Client: My target is a bacterial addiction module antidote protein of the HigA family.

Its sequence is: MLKRGMRPAHPGALIKETIDGLKEETGHTYTQAEIAKGLGVTRKTLSNILNEHQGISSEMCVRLSEAFGTSAEFWLNVQRNYDLWHAERNVERKNIRQFWPLEVNSLQPI

My starting minibinder, 65 residues long, is: MAFPKRFVNHHIMLFKESVAESSSEEEVEENYEDVLGDLAMLVGFFKGNPEKQKEITEYIIKELQ

Backbone model:
Amino acid sequence: MLKRGMRPAHPGALIKETIDGLKEETGHTYTQAEIAKGLGVTRKTLSNILNEHQGISSEMCVRLSEAFGTSAEFWLNVQRNYDLWHAERNVERKNIRQFWPLEVNSLQPI
Amino acid sequence: MAFPKRFVNHHIMLFKESVAESSSEEEVEENYEDVLGDLAMLVGFFKGNPEKQKEITEYIIKELQ
């Protein structure tokens, strides 16, 4: 199913929007180092996510939900949509055996 | 409540960019359906918080006008 042509948002883009929203709500500009410390991850890990070089784990979804007051399922679904979009574009279907449904002509009515 | 509105704005930005690069009306309609699904996901994750769901839904409707 390659019908979704529009790339979903990467979680890193939405984390950037969250950080910008913190500045807007609080008047304080948090550094990447401060955000990483608050999330309990390394600055390198956060930077890779923000630059879209790395996705987020289920553990990271929980950290983000706690830090930013969202559900963890939101972040998990953002990552899942992104990963599925790439998988749908990269997996060649012609080499995959279809076990179901059965081919009608392979059944022997006798 | 800046976070949900910023998420909506980001998804709408991605849709508008997809329209500028689209080669057919059918591609535009499919991408619009994709962005609606993304926006519905935002509303759905605030289930159990009807005030937030109402606020983000009203914002989405406004921005899609």

Where does it sit?

Consultant: Two binder helices lie against a site formed by the target's N-terminal loop, the helical stretch from Ala13 to Glu25, and the region around Phe74. All structures and binding outcomes here are computed, not measured. Each variant is compared with the reference, meaning the best design so far.

Client: Would Arg6His leave the binder binding any differently from the starting design?

Consultant: Yes, more weakly, by prediction. Arg6, on the binder's first helix, forms salt bridges with the target's Glu17, Asp20 and Glu24. Histidine is shorter and mostly uncharged, so it probably cannot replace them, though the variant has no reliable pose to inspect.

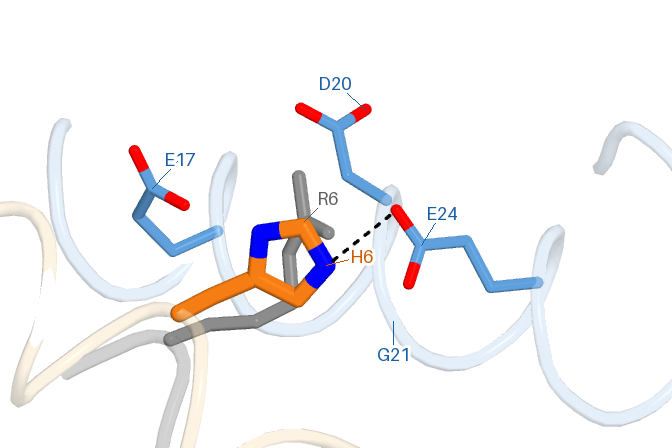
Arg6His is shown with the old side chain gray, the new one orange, and target residues Glu17, Asp20, Gly21 and Glu24 blue. Throughout, dashed lines are the polar contacts of just the one model drawn; the text counts only contacts that most of the models share.

Client: Does Met41Glu improve binding, or is it a liability?

Consultant: It improves predicted binding. On the binder's second helix, Met41 rests against target Asn77, whereas glutamate hydrogen-bonds to target Asn81. A polar side chain plausibly suits these amides better, even though binder His11 loses contact with target Leu14. This variant becomes the reference.

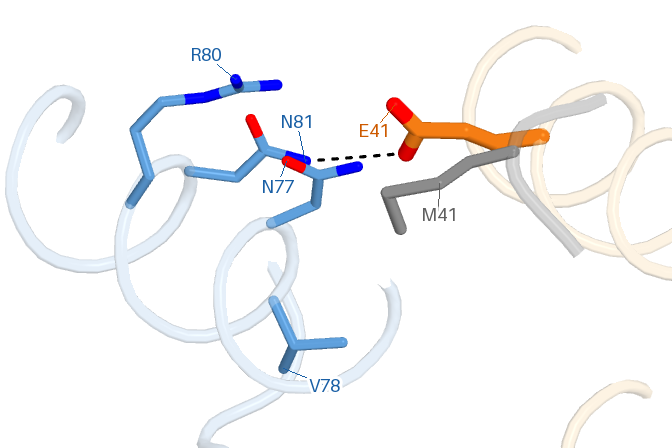
Met41Glu is shown with target Asn77, Val78, Arg80 and Asn81.

Client: Is Leu14Ile better, worse, or the same as the reference?

Consultant: Worse, in the prediction. The binder's Leu14, on the first helix, touches target Ala9. Isoleucine keeps that contact and adds target Met6, but binder Arg6 loses its salt bridge to Asp20. Branching nearer the backbone may shift how the helix sits.

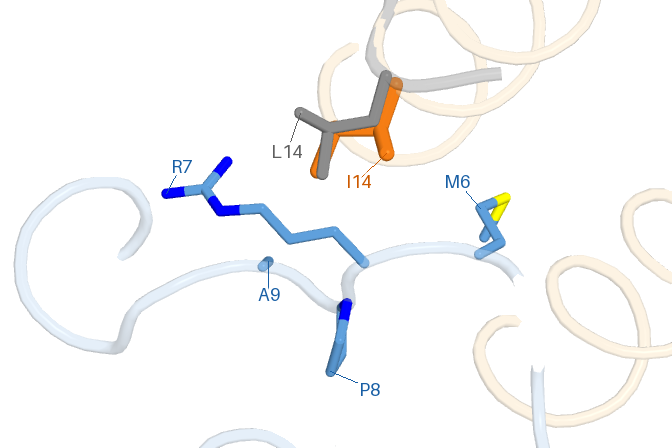
Leu14Ile appears beside target Met6, Arg7, Pro8 and Ala9.

Client: A colleague asks whether Arg6Leu/Leu14Phe binds more poorly or more strongly than the reference. Your opinion?

Consultant: It is predicted to bind far more poorly, with no dependable pose. It removes the charge facing the target's acidic residues and puts a bulky ring near target Ala9. This pair alone cannot tell us which mutation does the harm.

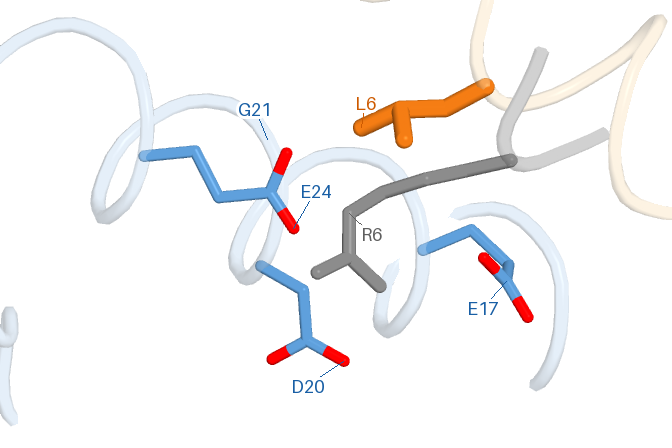
The Arg6Leu mutation is shown with target Glu17, Asp20 and Glu24.

Client: Suppose I introduce Ala2Gly. What happens to binding?

Consultant: Predicted binding decreases. Ala2, at the start of the binder's first helix, nestles against target Glu25 and hydrogen-bonds to it through the backbone. Glycine keeps only the bond. The lost methyl group and a more flexible helix may outweigh new contacts elsewhere with target Glu24 and Trp75.

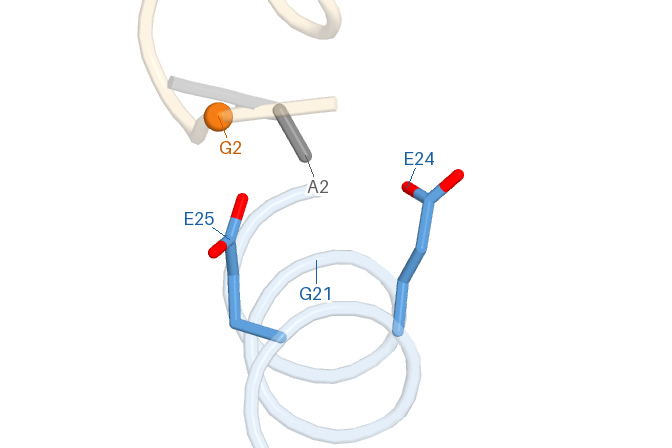
Ala2Gly appears with target Gly21, Glu24 and Glu25.

Client: In terms of binding, is Val35Glu an improvement or a regression?

Consultant: A large predicted regression. Val35, on the binder's second helix, lies against target Met6. The variant cannot be placed with confidence, but a charged carboxylate is probably a poor partner for that greasy side chain.

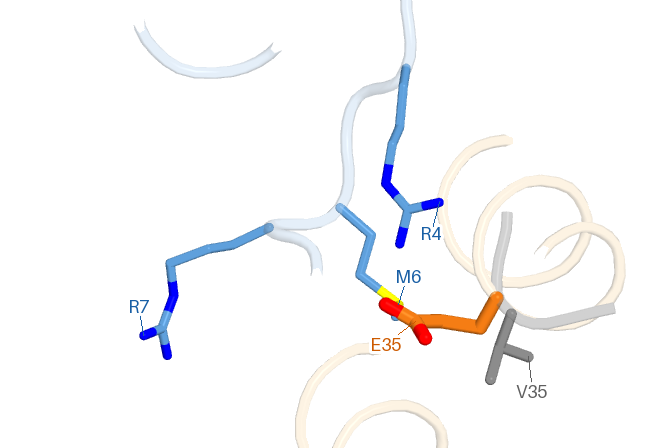
Val35Glu is laid onto the earlier design's pose, beside target Arg4, Met6 and Arg7.

Client: Would Leu14Phe alone bind any differently from the reference?

Consultant: Yes, it is expected to bind far more weakly, so this mutation is harmful even with Arg6 intact. No trustworthy pose emerges. My inference is that the space where leucine meets target Ala9 cannot take a ring.

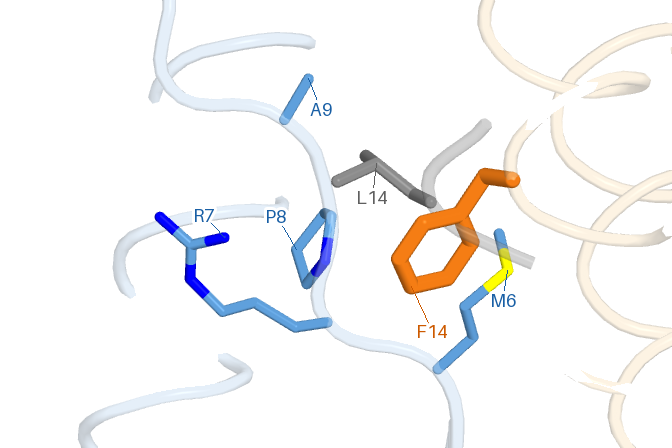
Leu14Phe is shown with target Met6, Arg7, Pro8 and Ala9.

Client: Does Arg6Ala help binding, or is it a liability?

Consultant: It's a severe predicted liability, and the pose is uncertain. Alanine suits a helix, but it has neither the reach nor the charge for arginine's three salt bridges, which likely explains the loss.

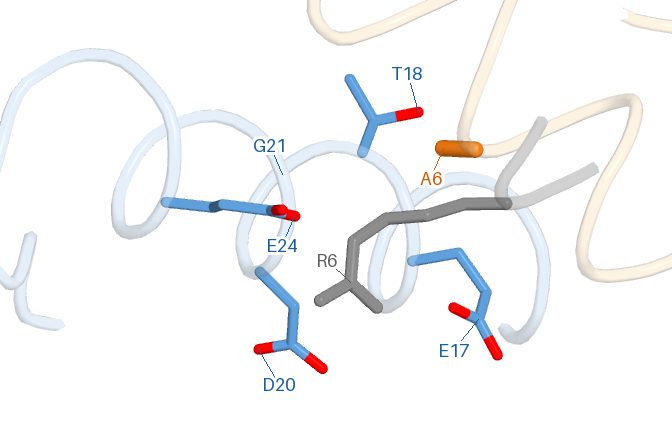
Arg6Ala appears with target Glu17, Asp20 and Glu24.

Client: Can you tell me whether Arg6Leu alone is better, worse, or the same?

Consultant: Far worse, as modelled, again without a convincing pose. Leucine offers more bulk than alanine yet also fares badly, suggesting that this acidic patch needs a positive charge more than hydrophobic cover.

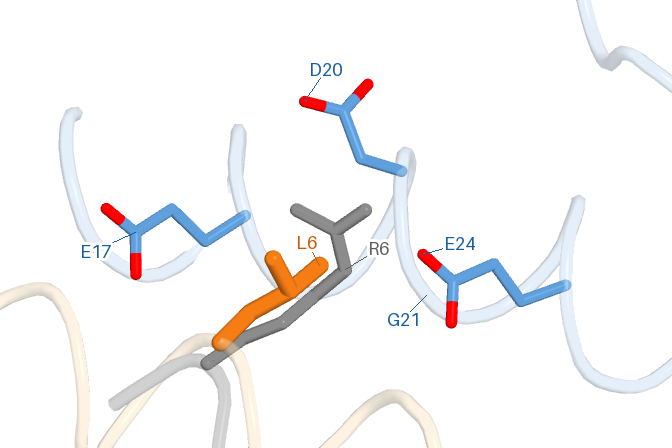
Arg6Leu is drawn beside target Glu17, Asp20, Gly21 and Glu24.

Client: My colleague wonders how Leu14Glu/Ser18Gln compares with the reference. What is your view?

Consultant: It is predicted to bind far more poorly. In the reference, these first-helix residues touch target Ala9 and Met6 respectively; the variant's contacts are too uncertain to describe. Burying a charge against that nonpolar loop surface could be costly, but the larger glutamine may contribute too.

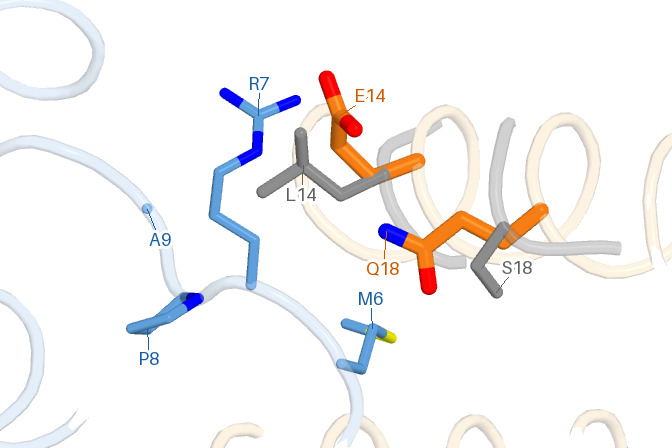
Leu14Glu/Ser18Gln is laid onto the earlier design's pose, with target Met6 through Ala9.

Client: If I introduce Leu42Val/Phe45Met, what happens to binding?

Consultant: Predicted binding increases greatly, making this the reference. Both positions are on the second helix, facing target Phe74. Valine only grazes the ring that leucine leaned on. Met45 keeps phenylalanine's contacts with target Thr70 and Phe74 and gains a backbone-to-backbone hydrogen bond with Ser71. The binder's first helix also gains contacts with target Thr18, Gly21 and Trp75. Slimmer side chains may let the binder settle closer, though neither mutation can be credited alone.

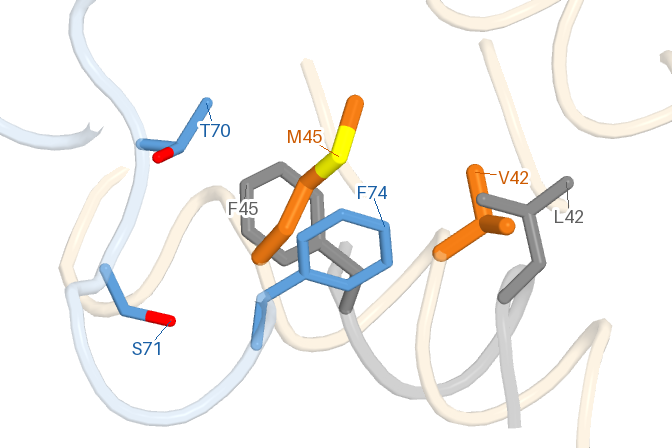
Leu42Val/Phe45Met is shown with target Thr70, Ser71 and Phe74.

Client: Is Asp38Ile an improvement or a regression over that reference?

Consultant: A large regression in computed binding. Asp38, on the second helix, forms a salt bridge with target Arg4, while isoleucine merely brushes target Met6, Pro8 and Asn81. Binder Asp34 also loses its contacts with Arg4 and Met6, so the charge pair probably helps hold this loop.

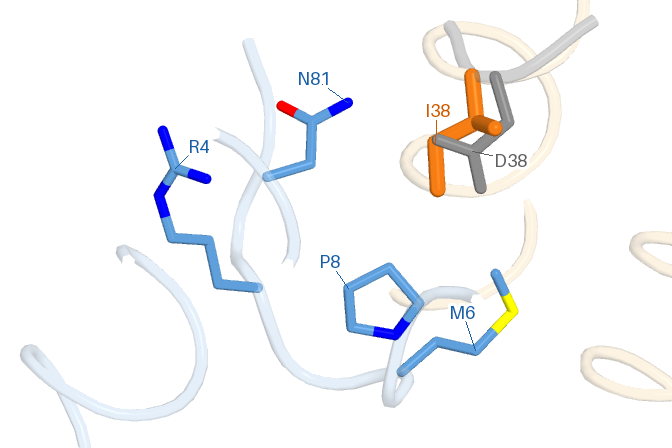
Asp38Ile appears with target Arg4, Met6, Pro8 and Asn81.

Client: Would Val42Tyr make the binder bind any differently?

Consultant: Yes, far more weakly, by prediction. Tyrosine makes fuller contact with target Phe74 than valine does, but binder Glu41 loses touch with that ring and Met45 loses its backbone bond to target Ser71. The large side chain may prop the helix away.

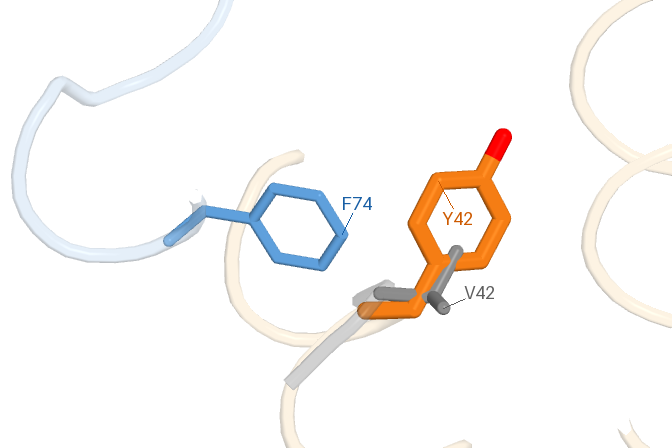
Val42Tyr is shown beside target Phe74.

Client: Does Arg6Leu/Glu30Gln improve binding, or is it a liability?

Consultant: It's a major predicted liability. Leu6 still touches target Glu17 and Asp20, but the salt bridges are gone. On the second helix, position 30 trades contact with target Leu2 for a hydrogen bond to the backbone of target Lys3. Given its earlier effect alone, Arg6Leu is the likelier cause.

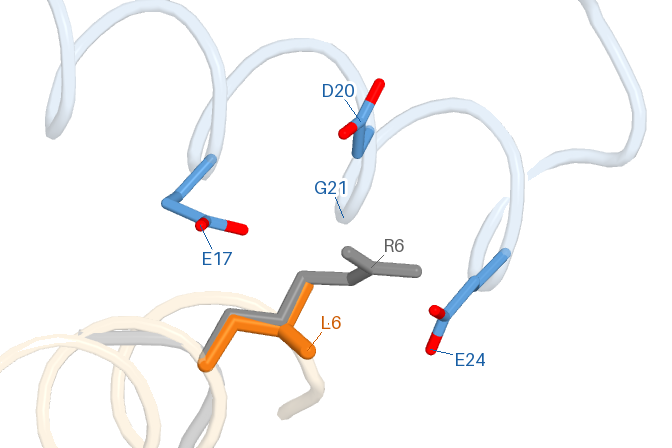
The Arg6Leu mutation appears with target Glu17, Asp20 and Glu24.

Client: Is Lys47Glu better, worse, or the same for binding?

Consultant: About the same, as modelled, so it is not carried forward. Lys47, in a binder loop, scarcely reaches target Ser71 and Glu73. Glutamate puts a like charge near Glu73, perhaps tolerated because a loop at the interface's edge can adjust.

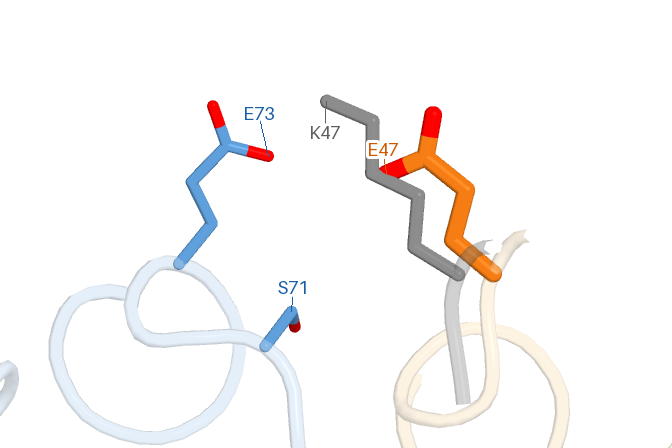
Lys47Glu is drawn with target Ser71 and Glu73.

Client: My colleague asks whether Phe7Met binds more strongly or more poorly than the reference. What do you think?

Consultant: More strongly, in the prediction, and it becomes the reference. Phe7, on the first helix, contacts target Leu14, Glu17, Thr18, Phe74 and Trp75. Methionine keeps only the hydrophobic partners, Leu14, Phe74 and Trp75, while binder His11 regains contact with target Leu14. A flexible chain may fit this patch better than a rigid ring.

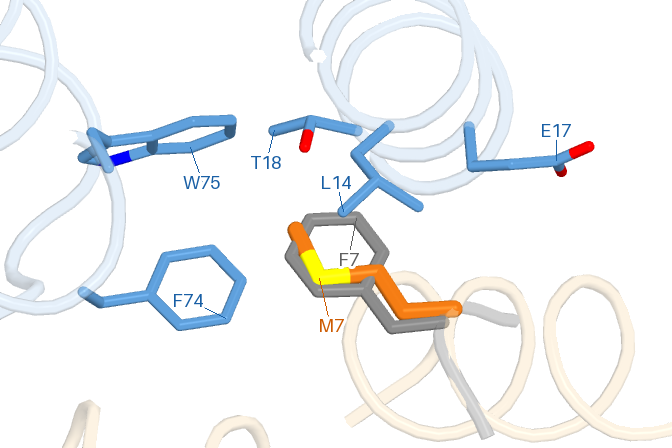
Phe7Met is shown with target Leu14, Glu17, Thr18, Phe74 and Trp75.

Client: In terms of binding, is Ala2His/Val35Phe an improvement or a regression?

Consultant: Neither; it is predicted to perform on par, and the reference stays. His2 keeps alanine's contacts with target Gly21, Glu24 and Glu25, adding packing and another hydrogen bond with Glu25. Phe35 lies against target Met6 as valine does. The contacts don't explain the lack of gain, and the two mutations could offset each other.

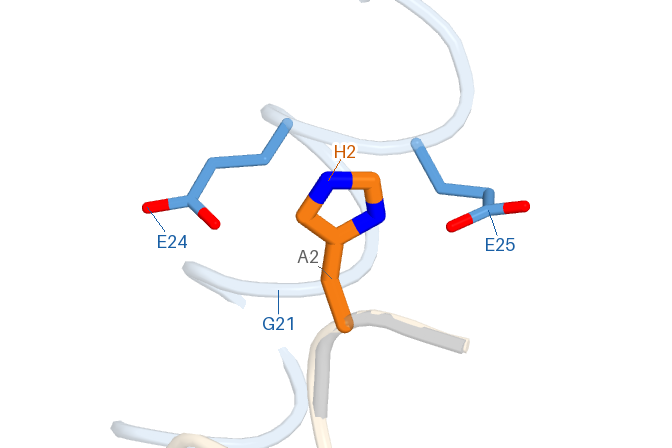
The Ala2His mutation appears with target Gly21, Glu24 and Glu25.

Client: Which design comes out best overall?

Consultant: The one carrying Phe7Met/Met41Glu/Leu42Val/Phe45Met. Its predicted binding is far better than the starting design's, and its interface is modelled with confidence.

Its sequence is: MAFPKRMVNHHIMLFKESVAESSSEEEVEENYEDVLGDLAEVVGMFKGNPEKQKEITEYIIKELQ

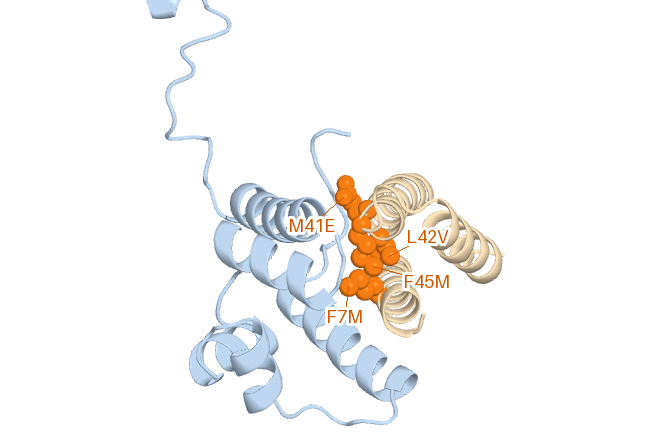
The whole final complex is shown with the target pale blue, the binder pale orange, and side chains that differ from the start as orange spheres.

Client: So what does this target want from a binder?

Consultant: The predictions favor two charged anchors: binder Arg6 against the target's Glu17, Asp20 and Glu24, and binder Asp38 against its Arg4. They also favor moderately sized hydrophobic side chains, with binder Met7 on the target's Leu14, Phe74 and Trp75, binder Leu14 on its Ala9, and a nonpolar residue at binder position 35 on its Met6. Near target Phe74, they prefer the binder's Val42 and Met45 as a pair, with Glu41 hydrogen-bonding to a nearby target asparagine, Asn77 in the final model.

On the binder, they argue against removing either anchor, glycine at 2, isoleucine or phenylalanine at 14, glutamate at 35 and tyrosine at 42. Extra contact alone is a poor guide here, since it can come at the expense of a salt bridge or backbone hydrogen bond elsewhere.